A glutamate, the middle of three consecutive acidic residues on a surface loop, anchored this site on poplar (Populus nigra) plastocyanin B, a copper protein of photosynthetic electron transfer. The binder was an antibody Fv. Every statement about binding here came from a computed assessment of a modelled interface, and neither structures nor outcomes were measured.

Target sequence: VDVLLGADDGSLAFVPSEFSVPAGEKIVFKNNAGFPHNVLFDEDAVPSGVDVSKISMSEEDLLNAKGETFEVALSDKGEYTFYCSPHQGAGMVGKVIVN

Starting antibody: VH: EVQLVESGGGLVQPGGSLRLSCAASGFTFDRSRMNWVRQAPGKGLEWVGEIRSQSRSYTTHYAESVKGRFTISRDDSKNSLYLQMNSLKTEDTAVYYCARRHRPRLGNGLRLRVFDPWGQGTTVTVSS VL: DIVMTQTPLSLSVTPGQPASISCKSSQSVQNRFGIIYLNWVLQKPGQSPQRLIYEASIRASGVPDRFSGSGSGTDFTLKISRVEAEDVGVYYCMQQRSLPTFGQGTKLEIK

Backbone model:
Amino acid sequence: VDVLLGADDGSLAFVPSEFSVPAGEKIVFKNNAGFPHNVLFDEDAVPSGVDVSKISMSEEDLLNAKGETFEVALSDKGEYTFYCSPHQGAGMVGKVIVN
Amino acid sequence: EVQLVESGGGLVQPGGSLRLSCAASGFTFDRSRMNWVRQAPGKGLEWVGEIRSQSRSYTTHYAESVKGRFTISRDDSKNSLYLQMNSLKTEDTAVYYCARRHRPRLGNGLRLRVFDPWGQGTTVTVSS
Amino acid sequence: DIVMTQTPLSLSVTPGQPASISCKSSQSVQNRFGIIYLNWVLQKPGQSPQRLIYEASIRASGVPDRFSGSGSGTDFTLKISRVEAEDVGVYYCMQQRSLPTFGQGTKLEIK
């Protein structure tokens, strides 16, 4: 599953912002517009037992150029909230459901 | 309704020990950051420490004033937060609040975490 | 630790008049992306602390619009445009860019 970081019109969003994937399927976050961006999972909004440090970029890590990627596979079933830390206040937040 | 209720406060001599409890209800305790904050009589608020959820390996952090003497723990099966206080000093006399640190639902963005709610507090008196 | 310094520590205000409280931090509580880790908390007499202002300027739910917060970097201000009797209490600024620390508090009274 491919997810854009920043919409084509420059708005600060994940595209798509909500989606489902099978457990273990690769998610590719691709830097598109309005960067810099990163991808962090919210420790308060992941399935029980998930270690968010294993699936998140560090807060200081950034994707700075168009086309850069961050890839992750989520093995634990359930609902995950993720966000871009520089743009979290602007609403750059997403949700993935792992089946 | 979201509630936090502290207990276990009392009178203890310097050098003694005391264990505080905080019972939580009305929210997903096992996914929440939990904190202790204290207030000495007639004084301001002082953060004591935090414990993170399982998603951050129950990591703890402490204010320098209590490091090495206080231990924060939690039991997610009982929705309970604890503060073990050892080697108590008279300056530890305070009302102790537990507090959840969570993201408020305001506007369209993801807010930073804030202390909300706070419990009613439990009073610890360290005196000869 | 980041030290938070409030002025004044005590404030006595005629009802209907404005009040202003300053909060200064020993280090910036704003990160390189402009995110501000500064909150205001109110403790009314005999009560537990309660939320007031988030991120320097965002009012918590239920907080009247006569309260406003502003500032950046190391310098922050809380203003009450028209003080009412229910505003009595102690106002704390606090930061959470690092381990949380509070200002000394500003006691607001009605004269």
């Amino acid at each position: 599953v491919d997810v854009l970081l920043g919409a084509d019109d420059g708005s600060l969003a994940f595209v798509p912002s909500e989606f489902s994937v099978p457990a273990g399927e690769k998610i590719v976050f691709k830097n598109n517009a309005g960067f810099p961006h990163n991808v962090l999972f919210d420790e308060d909004a992941v399935p029980s037992g998930v270690d968010v440090s294993k699936i998140s970029m560090s807060e200081e890590d950034l994707l700075n150029a168009k086309g850069e990627t961050f890839e992750v596979a989520l093995s634990d079933k359930g609902e995950y909230t993720f966000y871009c830390s520089p743009h979290q206040g602007a609403g750059m937040v997403g949700k993935v459901i792992v089946n | 309704e979201v509630q936090l209720v502290e207990s276990g406060g009392g009178l203890v001599q310097p050098g003694g020990s005391l264990r505080l409890s905080c019972a939580a209800s009305g929210f997903t305790f096992d996914r929440s950051r939990m904190n202790w904050v204290r207030q000495a009589p007639g004084k301001g608020l002082e953060w004591v420490g935090e414990i993170r959820s399982q998603s951050r390996s129950y990591t703890t952090h402490y204010a320098e004033s209590v490091k090495g003497r206080f231990t924060i723990s939690r039991d997610d099966s009982k929705n309970s937060l604890y503060l073990q206080m050892n080697s108590l000093k008279t300056e530890d006399t305070a009302v102790y609040y537990c507090a959840r640190r969570h993201r408020p639902r305001l506007g369209n963005g993801l807010r930073l975490r804030v202390f909300d709610p706070w419990g009613q507090g439990t009073t610890v008196t360290v005196s000869s | 630790d980041i030290v938070m310094t409030q002025t004044p520590l005590s404030l006595s205000v005629t009802p209907g008049q404005p009040a202003s409280i300053s909060c200064k931090s020993s280090q910036s509580v704003q990160n390189r992306f402009g995110i501000i880790y500064l909150n205001w908390v109110l403790q009314k007499p005999g009560q537990s602390p309660q939320r007031l202002i988030y991120e320097a300027s965002i009012r918590a739910s239920g907080v009247p619009d006569r309260f406003s917060g502003s500032g950046s970097g190391t310098d922050f201000t809380l203003k009450i445009s028209r003080v009412e009797a229910e505003d009595v209490g102690v106002y704390y600024c606090m930061q959470q860019r690092s381990l949380p620390t509070f200002g000394q508090g500003t006691k607001l009274e009605i004269k």

Numbering ran sequentially along each chain and followed no antibody scheme. Antibody residues are marked heavy or light, and unmarked residues belong to the target.

In the starting model, that glutamate, Glu43, formed salt bridges with heavy Arg33 and Arg52. Heavy Arg103 paired with the neighbouring Asp42, heavy Arg113 with both Asp42 and Asp44, and heavy Arg31 lay against Asp44. CDR-H2 followed the target from Gly49 to Val52, heavy Leu110 rested on Tyr83 and Gln88, and light Phe33 covered Leu62 and Pro86. Each round mutated the best design so far, called the parent sequence, and was compared with it.

Round 1 combined heavy Q54R, S55A and L112T, and predicted binding worsened. In CDR-H2, heavy Arg54 lay against Gly49 as the glutamine had, but heavy Ala55 lost the serine's hydrogen bonds to the Glu43 and Val52 backbones. In CDR-H3, heavy Thr112 gave up a faint contact with Gln88, and heavy Arg103 and Arg113 lost their salt bridges to Asp42. Looser engagement of the acidic loop plausibly explained the decline, though this round could not assign it to one mutation.

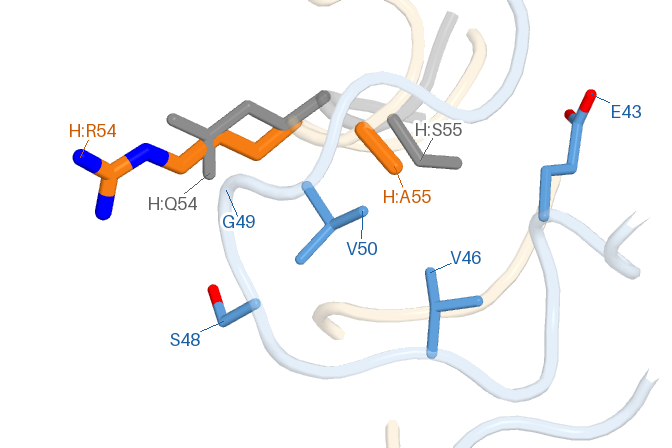
Heavy S55A and Q54R beside Glu43, Val46 and Gly49, with old side chains in gray, new ones in orange and target residues in blue. Throughout, dashed lines are the polar contacts of just the one model drawn; a bond that most other predictions lack is treated as absent in the text.

Carrying light F33W and I35Y in round 2, the antibody was predicted to attach more firmly. Both positions lay in CDR-L1. Light Trp33 covered Leu62 and Pro86 much as the phenylalanine had. Light Ile35 had only grazed Ser85 and Pro86, whereas the tyrosine lay against Gln88 and Gly89 and hydrogen-bonded to the backbones of Pro86, Gln88 and Gly89. A ring tipped with a hydroxyl can both cover and bond to exposed backbone, which probably helped, although the mutations were not tested separately. Both entered the parent sequence.

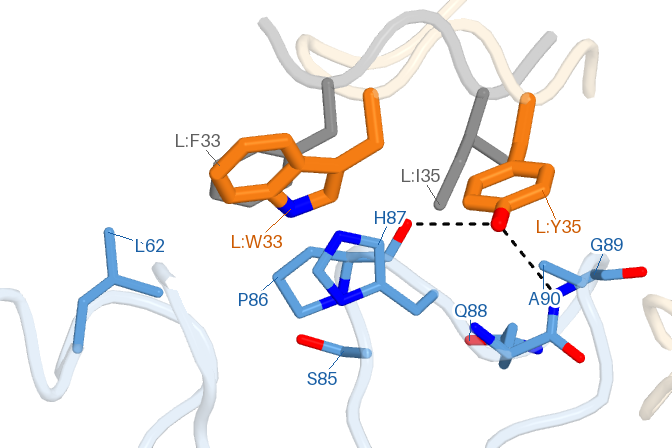
Light I35Y and F33W with Leu62 and the target segment from Ser85 to Ala90.

Swapping in heavy S55A alone in round 3 left a slightly stronger predicted binder. The serine's hydrogen bond to the Glu43 backbone disappeared, but this time the alanine stayed against Glu43 and kept the main-chain hydrogen bond with Val52. A small side chain that let the backbones meet seemed to matter more than the hydroxyl. The mutation was carried forward.

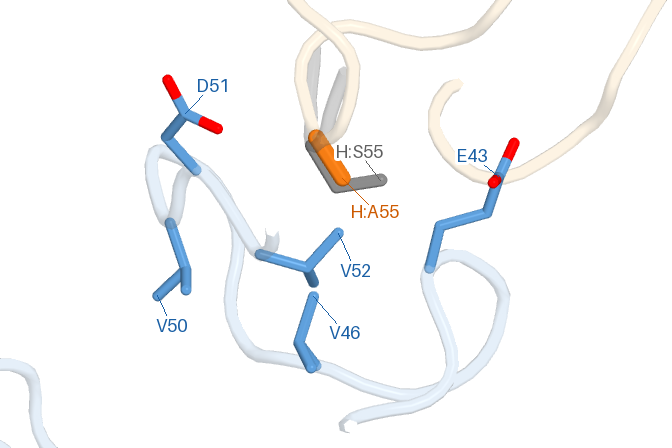
Heavy S55A among Glu43, Val46, Val50, Asp51 and Val52.

With heavy L110Y in round 4, modelled binding worsened sharply. This CDR-H3 leucine had rested on Tyr83 and hydrogen-bonded through its backbone to Gln88. The tyrosine retained Tyr83 and the main-chain pairing, reached Val93 and hydrogen-bonded to Asp42. However, light Trp33 lost a contact it had in the parent with Pro36, and light Tyr35 lost its bond to Gln88. The larger ring may have crowded the interface, though the contacts did not explain so large a penalty.

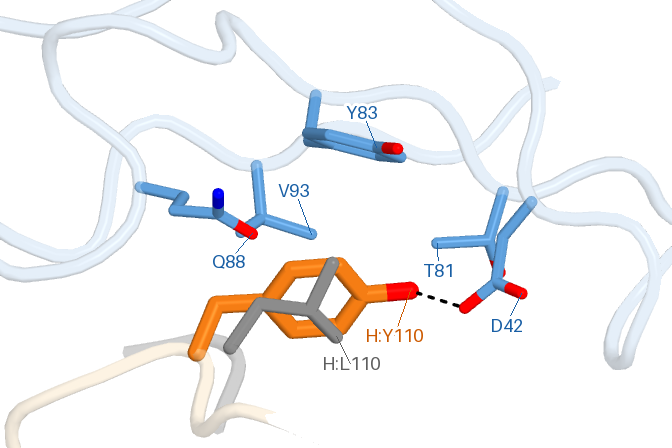
Heavy L110Y near Asp42, Tyr83, Gln88 and Val93.

In round 5, the antibody carrying heavy S53K and A55K was expected to attach far less firmly. Heavy Lys53 bonded to the backbone of Glu43, a residue the serine had scarcely reached. Heavy Lys55 left Glu43 and Val52 for Gly49, Val50 and Asp51. The antibody shifted, and heavy Arg52 lost its salt bridge to Glu43. Extra positive charge might look attractive beside an acidic loop, but these long side chains apparently did not fit the existing pose.

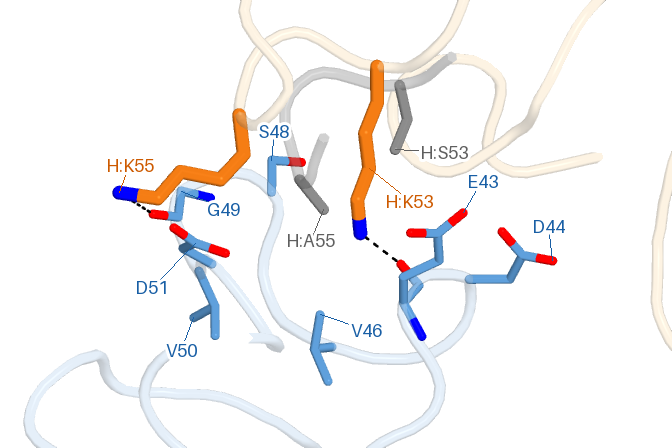
Heavy A55K and S53K near Glu43, Gly49, Val50 and Asp51, with the old binder laid onto the new pose.

Round 6 swapped in heavy R31K, heavy N108V and light Y35H, leaving a predicted binder about as good as the parent. In CDR-H1, heavy Lys31 reproduced the arginine's contact with Asp44 and its hydrogen bond to the Val46 backbone. Heavy Val108, like the asparagine, only skimmed the target. Light His35 stayed against Gln88 but traded the tyrosine's hydrogen bonds for one to the Ser85 backbone. Similar chemistry seemed to preserve the main interactions, and the parent sequence was retained.

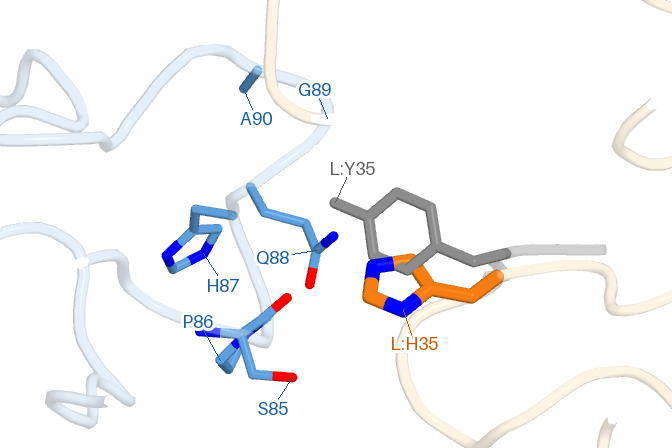
Light Y35H beside the target segment from Ser85 to Ala90.

Computed binding with heavy R33V and R103S in round 7 fell steeply. The antibody could no longer be placed reliably on the target, so its new contacts were unknown. In the parent, these arginines had formed salt bridges with Glu43 and Asp42 respectively, which neither valine nor serine could supply. The result suggested that charge pairing with the acidic loop was important, without showing which arginine mattered more.

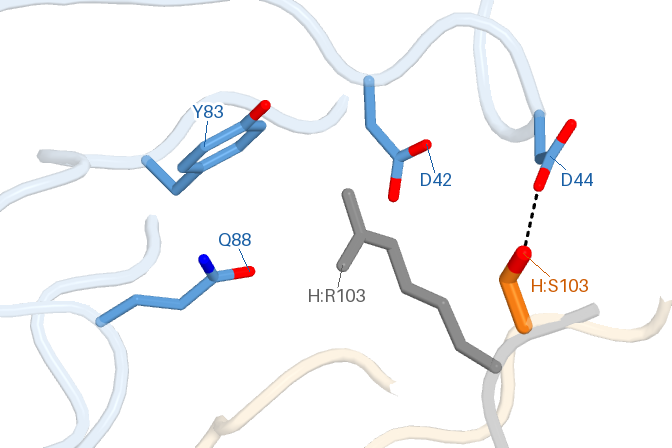
Heavy R103S with Asp42, Asp44, Tyr83 and Gln88.

Carrying heavy A55L in round 8, the antibody was predicted to hold the target much less firmly. The leucine lay against Val46, Pro47 and Ser48, abandoning the alanine's contact with Glu43 and its main-chain bond to Val52. In the altered pose, heavy Arg31 also lost Asp44 and Val46. This single mutation supported the inference that heavy position 55 had little room for a larger side chain.

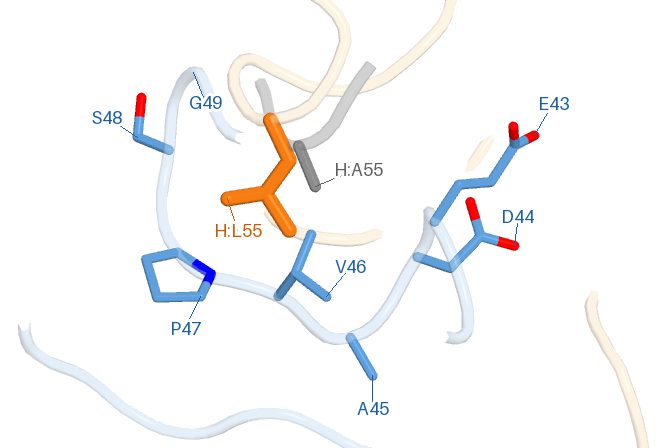
Heavy A55L near Glu43, Val46, Pro47 and Ser48, with the old binder superimposed on the new pose.

Introducing heavy Q54R alone in round 9 gave a weaker predicted binder. The parent's glutamine had hydrogen-bonded to the Gly49 backbone, whereas the arginine merely lay against that residue. Light Trp33 also lost Pro36, and new contacts elsewhere did not compensate. A neutral amide appeared to suit this stretch of backbone better, so the same mutation may have contributed to the decline in round 1.

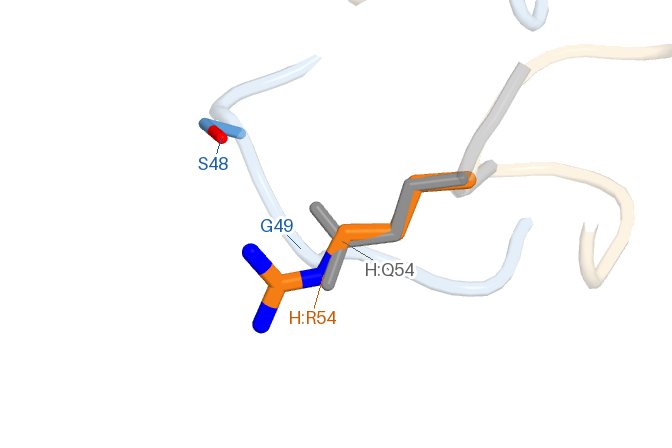
Heavy Q54R beside Ser48 and Gly49.

In round 10, predicted binding with heavy G109T and light R32G declined. Heavy Thr109 pressed against Gly89, which the glycine had only brushed, while light Gly32 lost the arginine's marginal contact with Leu62. Nearby, light Trp33 lost Pro36 and light Tyr35 lost its bond to Gln88. Adding or removing glycine changes the shapes a loop can adopt, so either mutation could have unsettled CDR-L1.

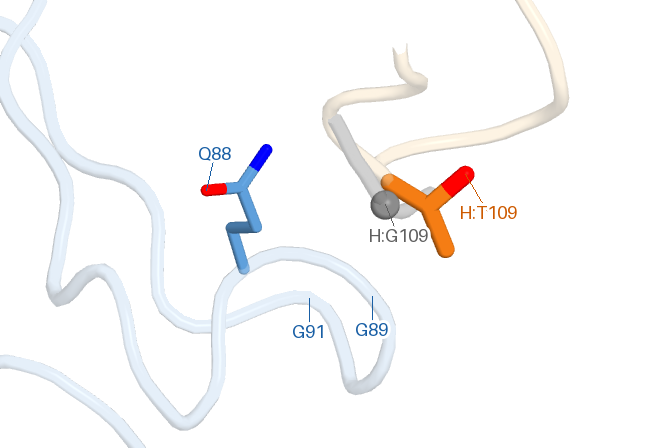
Heavy G109T next to Gln88, Gly89 and Gly91.

With heavy R56M and N108L in round 11, the antibody was expected to attach about as firmly as before. Heavy Met56 lay against Glu43 and Val52 just as the arginine had, suggesting that a long, flexible side chain could serve there without a charge. Heavy Leu108 remained at the fringe, grazing Gly89 where the asparagine had grazed Gly91. Neither mutation was kept.

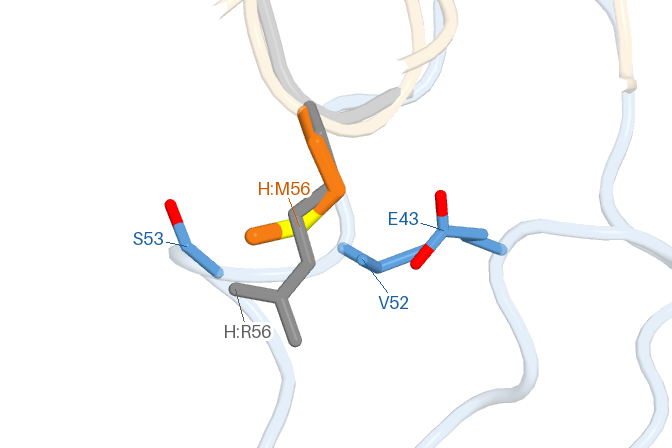
Heavy R56M alongside Glu43, Val52 and Ser53.

Swapping in heavy A55H, heavy L112N and light Y35T in round 12 left a far weaker predicted binder. No dependable model of the complex emerged, so only the parent's contacts offered clues. Histidine put bulk where heavy Ala55 had fitted against Glu43, and threonine lacked the reach of light Tyr35 toward Pro86, Gln88 and Gly89. Heavy Leu112 had made little contact. Crowding at heavy position 55 would agree with round 8, but any of the three could have contributed.

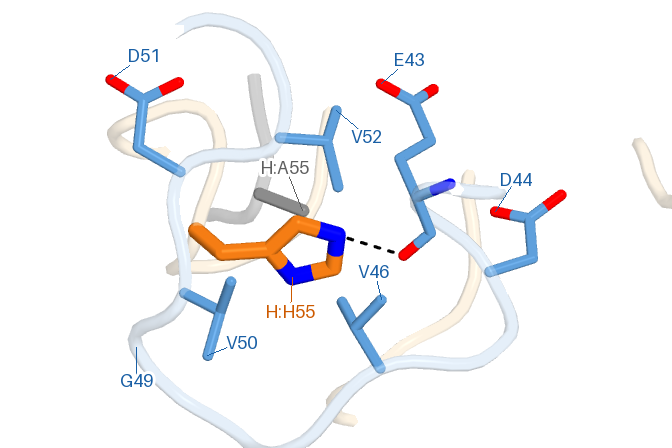
Heavy A55H with Glu43, Val46 and the target segment from Gly49 to Val52.

Round 13 combined heavy S57K with light W33F and Y35I, and predicted binding held about level. Light Phe33 covered the same residues as the tryptophan, while light Ile35 touched Pro86 but lost the tyrosine's hydrogen bonds. In CDR-H2, heavy Lys57 settled against Asp51, which the serine had hardly reached. Because the light mutations undid round 2, a lysine near an aspartate may have offset their cost, though that was not tested alone. The parent sequence stayed unchanged.

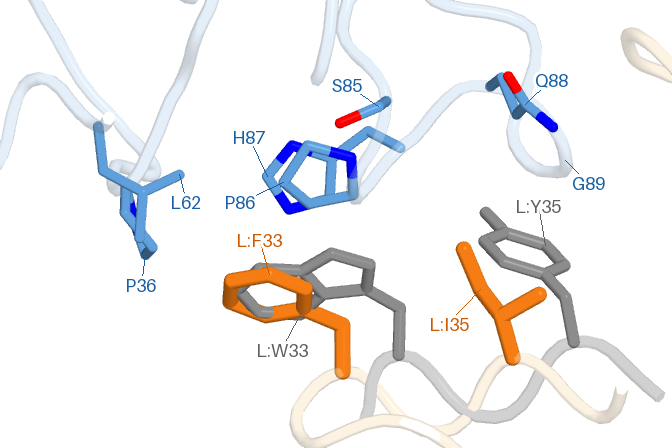
Light Y35I and W33F near Pro36, Leu62, Pro86, Gln88 and Gly89.

Carrying heavy R31K, S57K and N108R in round 14, the antibody was predicted to attach more firmly. Heavy Lys31 preserved the contacts with Asp44 and Val46, and heavy Lys57 again lay against Asp51. Heavy Arg108 hydrogen-bonded to the Ala90 backbone, where asparagine, valine and leucine had only skimmed the surface. Long, basic side chains seemed to extend the edges of the interface without disturbing its centre. No one mutation could be credited, and all three entered the parent sequence.

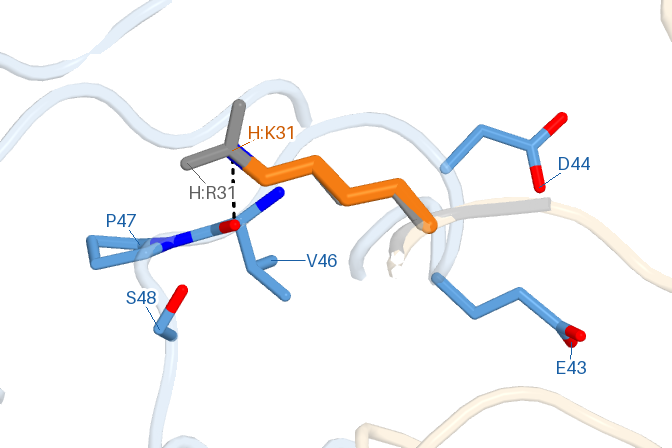
Heavy R31K beside Glu43, Asp44, Val46, Pro47 and Ser48.

Substituting heavy R52H in round 15 left a roughly equal predicted binder. The histidine replaced the arginine's salt bridge to Glu43 with a hydrogen bond, while heavy Lys31 eased away from Asp44 and heavy Gln54 lay less closely against Gly49. A polar partner appeared sufficient here, perhaps because heavy Arg33 still paired with the glutamate's charge. The mutation was not carried forward.

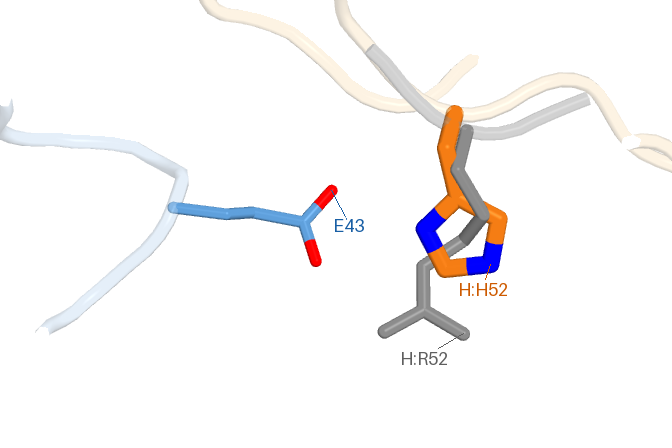
Heavy R52H next to Glu43.

The best design overall was the one from round 14, which combined light F33W and I35Y with heavy R31K, S55A, S57K and N108R. Its interface was modelled with confidence, and its predicted binding was far better than that of the starting antibody.

Final antibody: VH: EVQLVESGGGLVQPGGSLRLSCAASGFTFDKSRMNWVRQAPGKGLEWVGEIRSQARKYTTHYAESVKGRFTISRDDSKNSLYLQMNSLKTEDTAVYYCARRHRPRLGRGLRLRVFDPWGQGTTVTVSS VL: DIVMTQTPLSLSVTPGQPASISCKSSQSVQNRWGYIYLNWVLQKPGQSPQRLIYEASIRASGVPDRFSGSGSGTDFTLKISRVEAEDVGVYYCMQQRSLPTFGQGTKLEIK

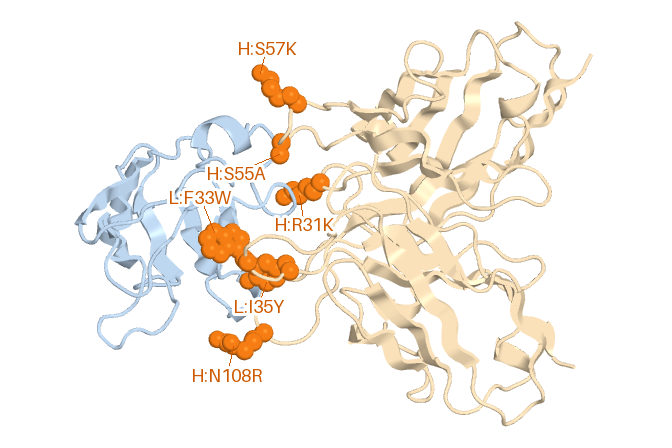
The whole final complex, with the target in pale blue, the antibody in pale orange and side chains that differ from the start as orange spheres.

Taken together, the predictions favored a binder that met Asp42, Glu43 and Asp44 with positive charge, supplied by heavy Arg33, Arg103 and Arg113. Around them there was some latitude: arginine or lysine at heavy 31, arginine or histidine at heavy 52, and arginine or methionine at heavy 56. CDR-H2 fared best with a small residue at heavy 55, preferably alanine, pairing its backbone with Val52, and with glutamine at heavy 54 beside Gly49.

Beyond the acidic loop, the predictions favored leucine at heavy 110 against Tyr83, an aromatic ring at light 33 over Leu62 and Pro86, and a hydrogen-bonding ring such as tyrosine at light 35. Long, basic residues at heavy 57 and 108 also belonged to the best design, although these and the light-chain preferences rested on combined mutations. The changes to avoid were bulk at heavy 55, tyrosine at heavy 110, arginine at heavy 54, the pairing of heavy G109T with light R32G, and the joint removal of heavy Arg33 and Arg103.